# Editing a minibinder against a DUF86 domain-containing protein

The starting design was a 73-residue, three-helix minibinder that lay across helices and adjoining loops of its target, a DUF86 domain-containing protein.

Target sequence: MSDASDAKARDAAERVVAVCDVLAQLAQTDLTSFVDDIRTQWAVEMGLIRIGEAVNRIPADVLQRFPDQPWPLMVAMRNFAAHQYDDLDPRRVWRTLTSDVPALRTYLVETVLPGLA

Starting design: SEEDNEPILFPLMMEMPFERAMEIKKKEKEGKATEEEIKEKQDLLNTFIEVSKTPKSKRMKRVALEYIKLVKN

Modelled complex:
Amino acid sequence: MSDASDAKARDAAERVVAVCDVLAQLAQTDLTSFVDDIRTQWAVEMGLIRIGEAVNRIPADVLQRFPDQPWPLMVAMRNFAAHQYDDLDPRRVWRTLTSDVPALRTYLVETVLPGLA
Amino acid sequence: SEEDNEPILFPLMMEMPFERAMEIKKKEKEGKATEEEIKEKQDLLNTFIEVSKTPKSKRMKRVALEYIKLVKN
Repeated sequence: MSDASDAKARDAAERVVAVCDVLAQLAQTDLTSFVDDIRTQWAVEMGLIRIGEAVNRIPADVLQRFPDQPWPLMVAMRNFAAHQYDDLDPRRVWRTLTSDVPALRTYLVETVLPGLA
Repeated sequence: SEEDNEPILFPLMMEMPFERAMEIKKKEKEGKATEEEIKEKQDLLNTFIEVSKTPKSKRMKRVALEYIKLVKN
């Protein structure tokens, strides 16, 4: 039923928003400090994994209604970040944290969540 | 010009997997890539192909197609 899929998607999207909010708190620093702060880097990378896990829980029939976003690549982040920890460039992680994560939150709050029953 | 007005939402979330795939490609050329890494690159490539089929974002499609081209050769 589409109502059941929308309820599941709402729960998952709200989890993504919550993770984005935690990541926003971790972004209250600068690039130079972030590059030297392995503990914050680990926390951010875990947050990106959790975003991928939550997006993976959104039913495919719901994601098809929002086809202009790279949902499969977000899901891939959960495995990519977890398994390739030593190879991640903290400068690229920082740009994801400070640009894409806020944009994802805005899209979920302003487009996806209002589009659910 | 319509394509230029389309926002690419989350372009850096596309960039990170792309850079990983290119890193593996470089390792392959050097004979240093593991079987697991070669499989990972193929999985990422298949994911870019999936993203390139988006009907709504011409710019995201174009970027994904560019990534596919660069990863392959």

Binder F10, in a loop, sat among target Q69, P70, M74, D100, A103 and L104. The first helix presented M13, M14, M16 and P17 to a nonpolar surface including target L73, M77 and F80, while binder E19 formed a salt bridge with target R92. The second helix covered target P72 and L73, and the following loop and third helix met target P67 to P70.

All structures and binding outcomes here were predicted by computation, and none was measured. Each candidate was made by editing the best binder so far, called the template, and was compared with it.

## 1. F10I

Carrying F10I, the binder formed a weaker predicted interaction than the template. The phenylalanine had nestled against target P70, M74 and L104, whereas the candidate could not be placed reliably. A shorter, β-branched side chain may fill this hollow poorly.

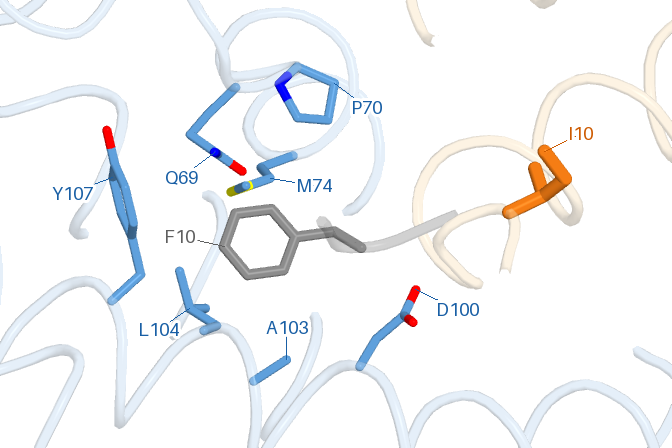
F10I overlaid on the template's pose, with the old side chain gray, the new one orange, and target residues including P70, M74 and L104 blue. Here and below, any dashes link polar atoms that lie close in one sampled model; the text goes by what most predictions agree on, which may be fewer bonds.

## 2. E50N

The sequence containing E50N was predicted to bind more loosely. Binder E50 had rested on target P72 from the second helix, and no dependable binding arrangement emerged with asparagine. The longer aliphatic stem of glutamate may have suited the proline ring better.

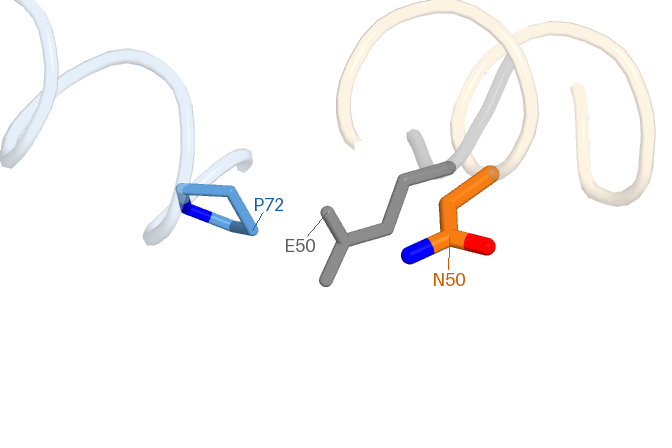
E50N beside target P72.

## 3. M60T

There was reason to expect that M60T made binding neither stronger nor weaker. Threonine gave up the third-helix methionine's contacts with target D68, Q69 and P70. The binder shifted, and new contacts, including a backbone hydrogen bond from its F10 to target D100, may have compensated. The template was retained.

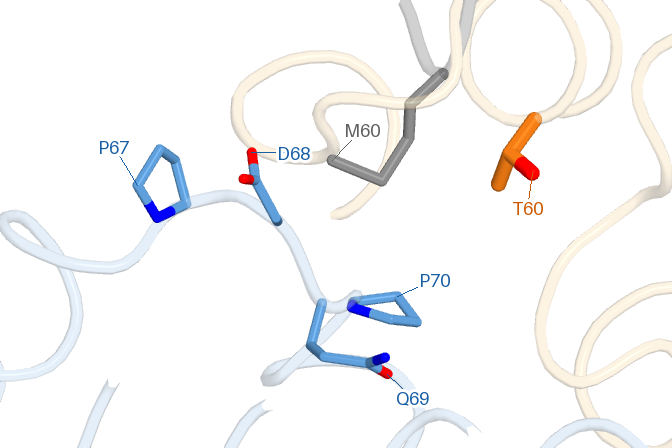
M60T beside target P67, D68, Q69 and P70.

## 4. F10M

With F10M, predicted affinity was neither raised nor lowered relative to the template. Methionine kept target Q69, M74, D100 and L104 but lost P70 and A103, while binder M16 reached target L48. A flexible hydrophobic chain apparently could stand in for the ring, although the edit was not adopted.

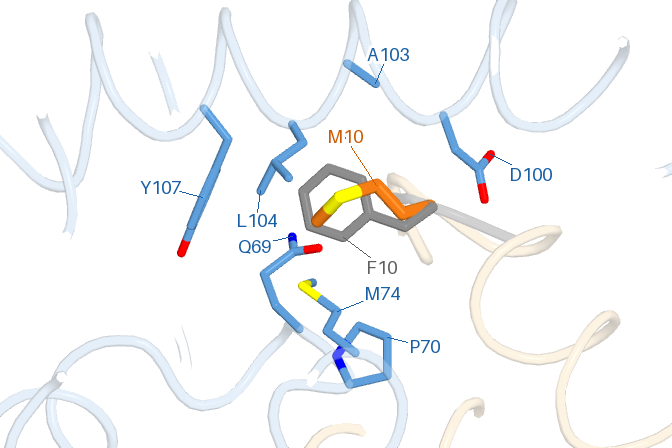
F10M among target Q69, M74, D100 and L104.

## 5. F10R

Carrying F10R, the binder was modelled as interacting more weakly than the template. The phenylalanine's well-defined seat gave way to an uncertain placement. Although target D100 offered an opposite charge, burying arginine near target M74 and L104 was probably costly.

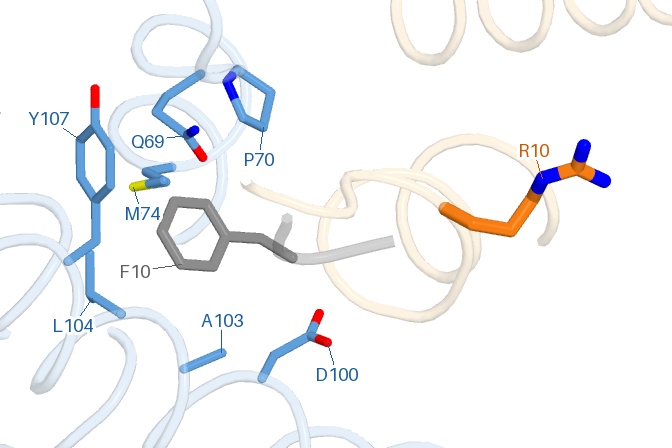
F10R overlaid on the template's pose near target M74, D100 and L104.

## 6. L9I

The sequence containing L9I bound with essentially unchanged tightness in the prediction, and was not kept. The loop leucine had leaned on target Q69 and Y107, whereas isoleucine only grazed Q69. Those contacts therefore seemed to contribute little.

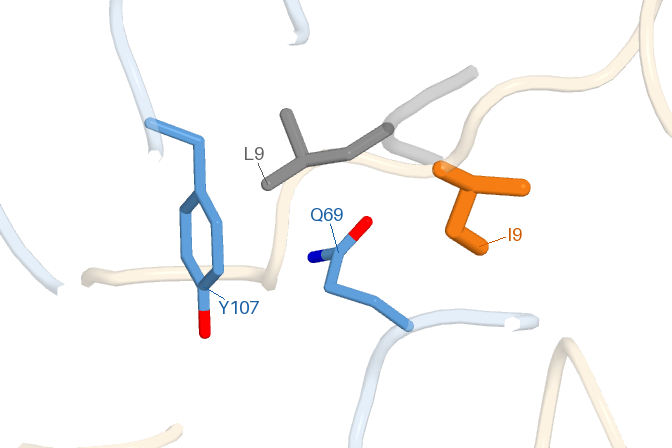
L9I near target Q69 and Y107.

## 7. F10V, P11R and M13S

Together, F10V, P11R and M13S were expected to make binding weaker. In the template, F10 had filled its hollow, P11 had brushed target D100, and M13 had lain against target M74, M77 and T96. The candidate yielded no trustworthy complex. Loss of hydrophobic bulk was a plausible cause, but the edits' effects could not be separated.

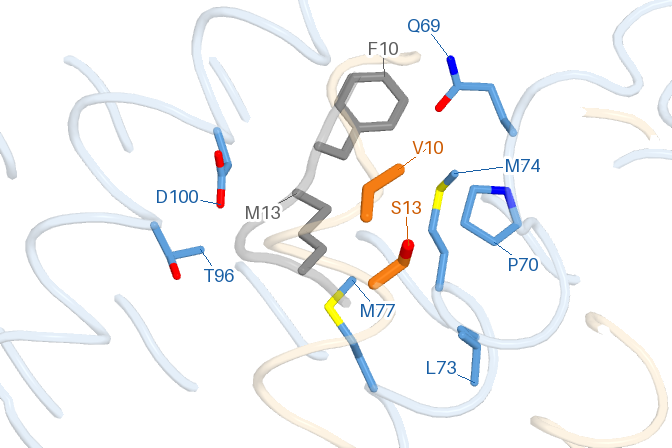
M13S and F10V with target P70, M74, M77, T96 and D100.

## 8. E40N

The next edit, E40N, neither raised nor lowered computed affinity, and the template stood. Glutamate on the second helix had only skimmed target F80, and asparagine found no lasting partner. Contacts of binder M14, V51 and M60 with target P70, P72 and D68, respectively, lapsed without evident cost.

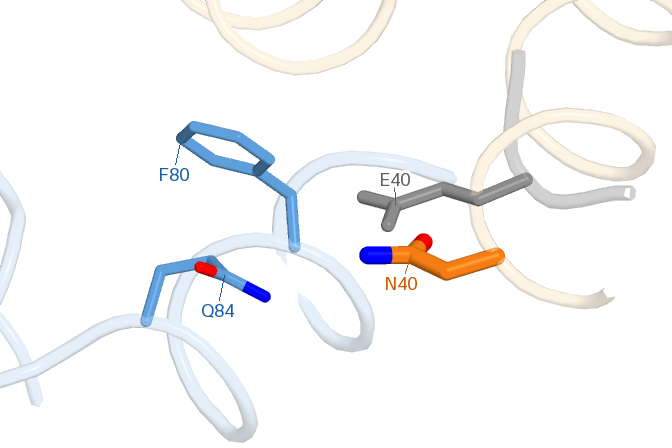
E40N near target F80 and Q84.

## 9. F10H

Carrying F10H, the binder had a weaker predicted interaction than the template. Its position was too uncertain to say what replaced the phenylalanine's contacts. Histidine is aromatic but smaller and more polar, so a ring alone appeared insufficient beside target M74 and L104.

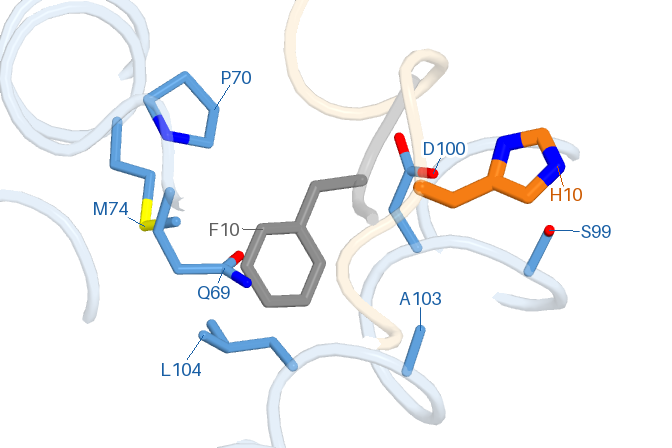
F10H among target P70, M74, D100 and L104.

## 10. M13H

The sequence containing M13H was computed to bind more loosely. Methionine had pressed against target M74, M77 and T96, with a backbone hydrogen bond to D100, but the candidate found no convincing fit. A polar ring was probably a poor partner for the target's methionines.

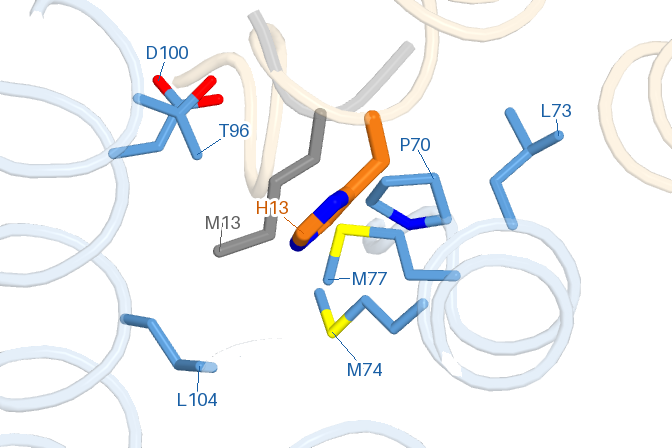
M13H overlaid on the template's pose near target M74, M77 and T96.

## 11. E40Q

There was reason to expect that E40Q made binding stronger. Where glutamate had made only glancing contact with target F80, glutamine formed a hydrogen bond to target Q84. Since the shorter asparagine had brought no gain, reach as well as an amide seemed to matter, and charge removal alone was an unlikely explanation. This candidate became the template.

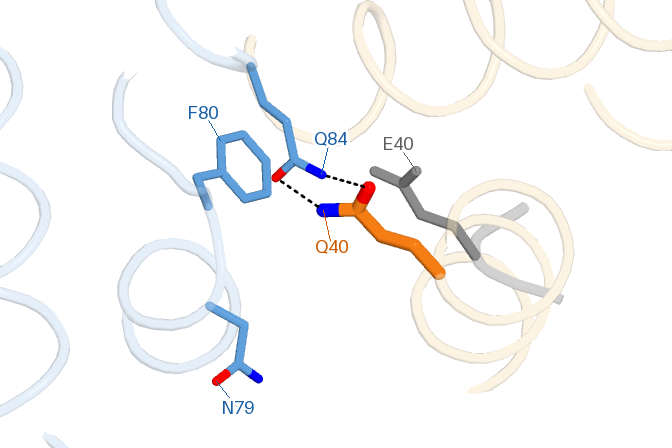
E40Q with target N79, F80 and Q84.

## 12. L12D

With L12D, predicted affinity was raised relative to the template. Leucine had contacted target R95, T96 and D100. Aspartate kept the backbone hydrogen bond to D100 and added salt bridges with target R92 and R95. Pairing with these arginines apparently outweighed both the nearby negative charge of D100 and the loss of binder E15's salt bridge to R92. The edit was carried forward with E40Q.

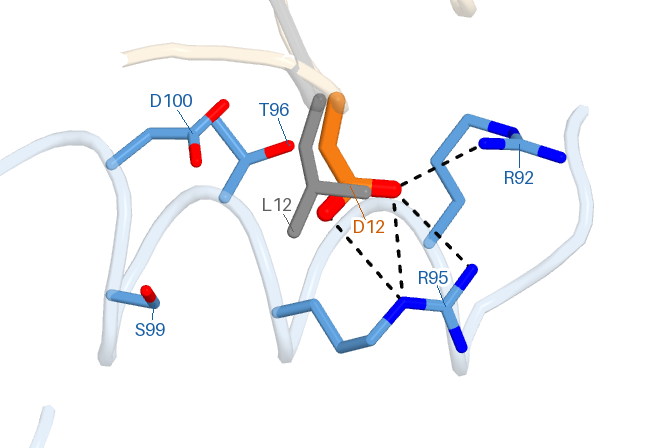
L12D with target R92, R95, T96 and D100.

## 13. P17L

Carrying P17L, the binder formed a far stronger predicted interaction than the template. Proline had touched target L73 and F80, whereas leucine lay against A76 and F80. The binder also moved: its L9 exchanged target Y107 for P70, and its F10 left target Q69, met T96 and gained a backbone hydrogen bond to D100.

Leucine offers more nonpolar surface and restores the backbone NH that proline lacks, so better packing and a more regular first helix may both have contributed. P17L joined the template.

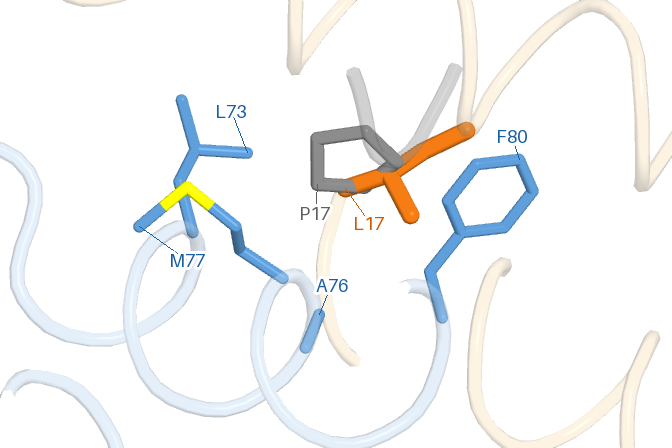
P17L with target L73, A76, M77 and F80.

## 14. V51L

The sequence containing V51L was predicted to bind about as tightly as the template, which stayed in place. Valine had touched only target L73, while leucine also reached P70 and P72. Binder T47 lost its contact with target L73, possibly offsetting the wider coverage.

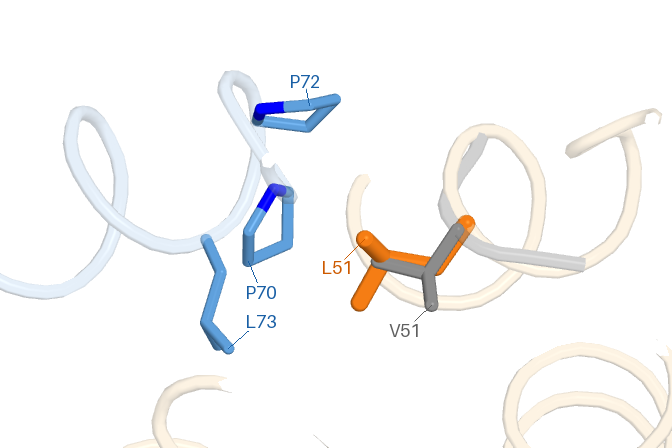
V51L beside target P70, P72 and L73.

## 15. R20S

R20S was expected to make binding far weaker. Arginine had extended along target F80 and Q84, whereas serine retained only F80. Binder L9, F10 and L17 also lost contact with target Q69, P70 and A76, respectively, although F10 gained L73. The long side chain may have helped seat the whole first helix.

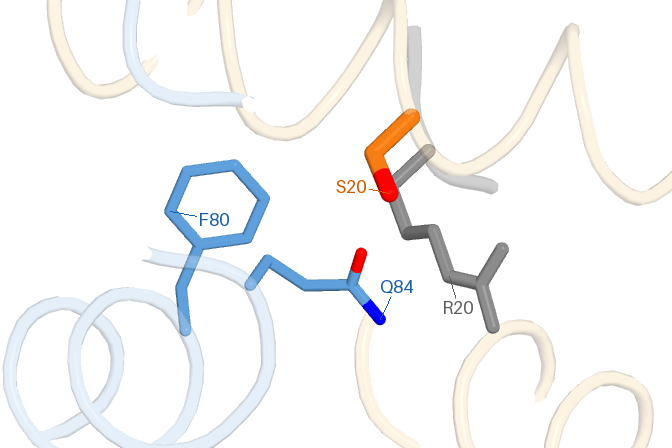
R20S beside target F80 and Q84.

## 16. E50K

For E50K, modelled affinity was neither raised nor lowered, and the edit was not kept. Lysine rested on target P72 as glutamate had. Taken with E50N, which was tested on an earlier template, this suggested that a long stem mattered more here than the sign of the charge.

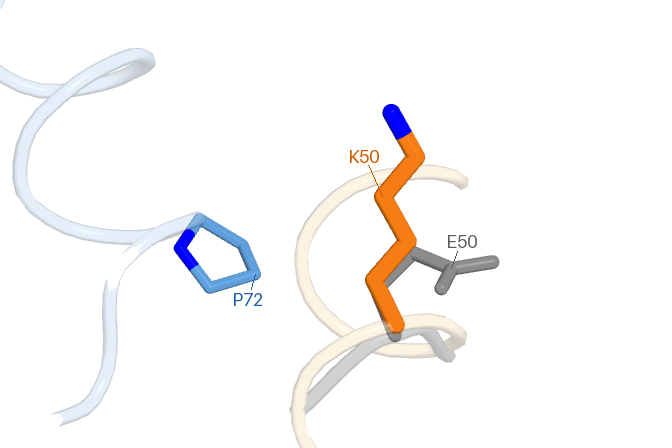
E50K beside target P72.

## 17. L9Y

Carrying L9Y, the binder formed a predicted interaction that matched the template's. Leucine had contacted target Q69 and P70, and tyrosine kept only P70. Target L73 gained binder L17 as a partner but lost binder V51, in what appeared to be an even trade. The template was unchanged.

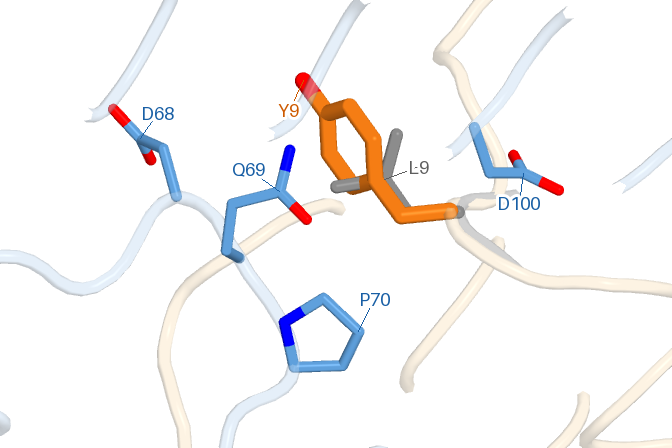
L9Y near target D68, Q69, P70 and D100.

## 18. M13F

The sequence containing M13F bound with much the same computed tightness and was not adopted. Methionine touched target M77 in this template, while phenylalanine also reached L48, L88 and T96. Gains elsewhere included a salt bridge between binder K56 and target D68, but binder F10 lost target L104, and binder T47 lost target P72 and L73. The site seemed to accept a larger hydrophobic group without net benefit.

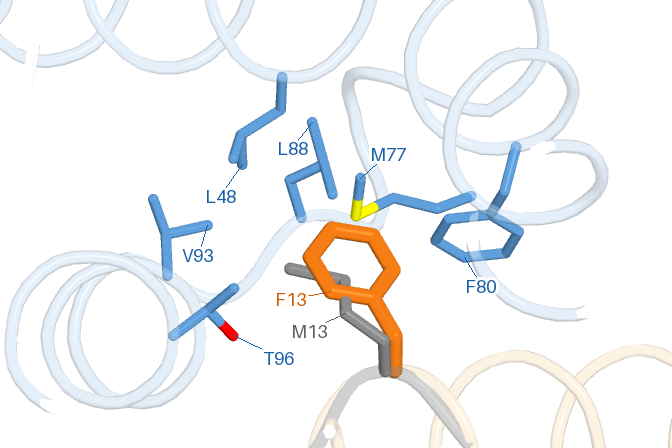
M13F among target L48, M77, L88 and T96.

## 19. L9Y, V51L and N73Q

There was reason to expect that L9Y, V51L and N73Q together made binding stronger. Binder Y9 kept the leucine's contacts with target Q69 and P70 and added A103, while binder L51 extended from target L73 to P70 and P72. The binder's terminal residue 73 had no persistent target contact before or after.

Elsewhere, target L73 gained binder F10 and L17 but lost binder T47, and the backbones of binder K56 and target P67 formed a hydrogen bond. L9Y and V51L had each been neutral alone, and N73Q was never isolated, so no single edit could be credited. Joint packing around target P70 was one possible explanation. All three edits were kept.

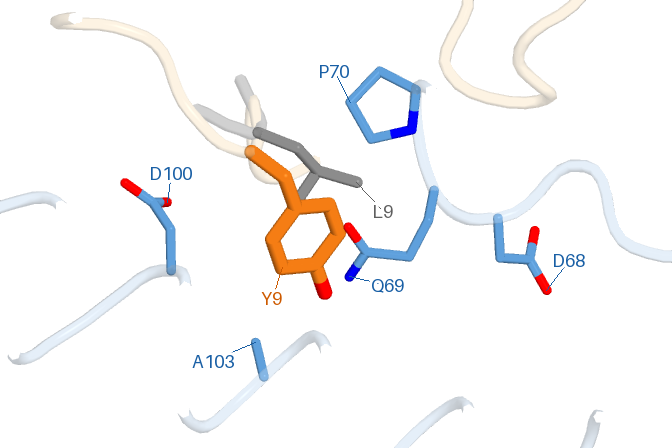
L9Y with target Q69, P70, D100 and A103.

## The final design and what the target favored

Candidate 19 was the best overall. It carried L9Y, L12D, P17L, E40Q, V51L and N73Q, had a confidently modelled interface, and was predicted to bind far better than the starting design.

Final design: SEEDNEPIYFPDMMEMLFERAMEIKKKEKEGKATEEEIKQKQDLLNTFIELSKTPKSKRMKRVALEYIKLVKQ

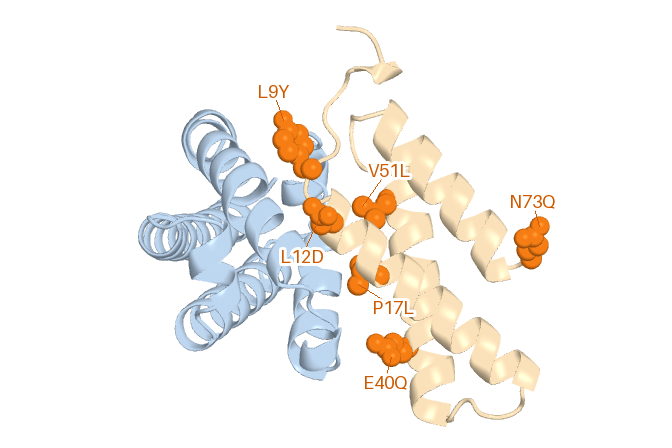
The whole final complex, with the target pale blue, the binder pale orange, and side chains that differ from the start shown as orange spheres.

The predictions favored a hydrophobic center built on the binder's first helix and the loop before it. Position 10 suited phenylalanine or methionine against target M74 and L104, and position 13 accepted the same pair against target M77. Leucine at position 17, facing target L73, A76 and F80, gave the largest predicted gain. Binder Y9 and L51 flanked target P70, but were favored only in the combination that included N73Q.

Around that center, the predictions favored polar side chains with the appropriate charge or reach: aspartate at binder position 12 near target R92 and R95, arginine at 20 along target F80 and Q84, glutamine at 40 to bond with target Q84, and a long stem of either charge at 50 over target P72. They disfavored isoleucine, histidine or arginine at binder position 10, histidine at 13, proline at 17, and shortening to serine at 20 or asparagine at 50.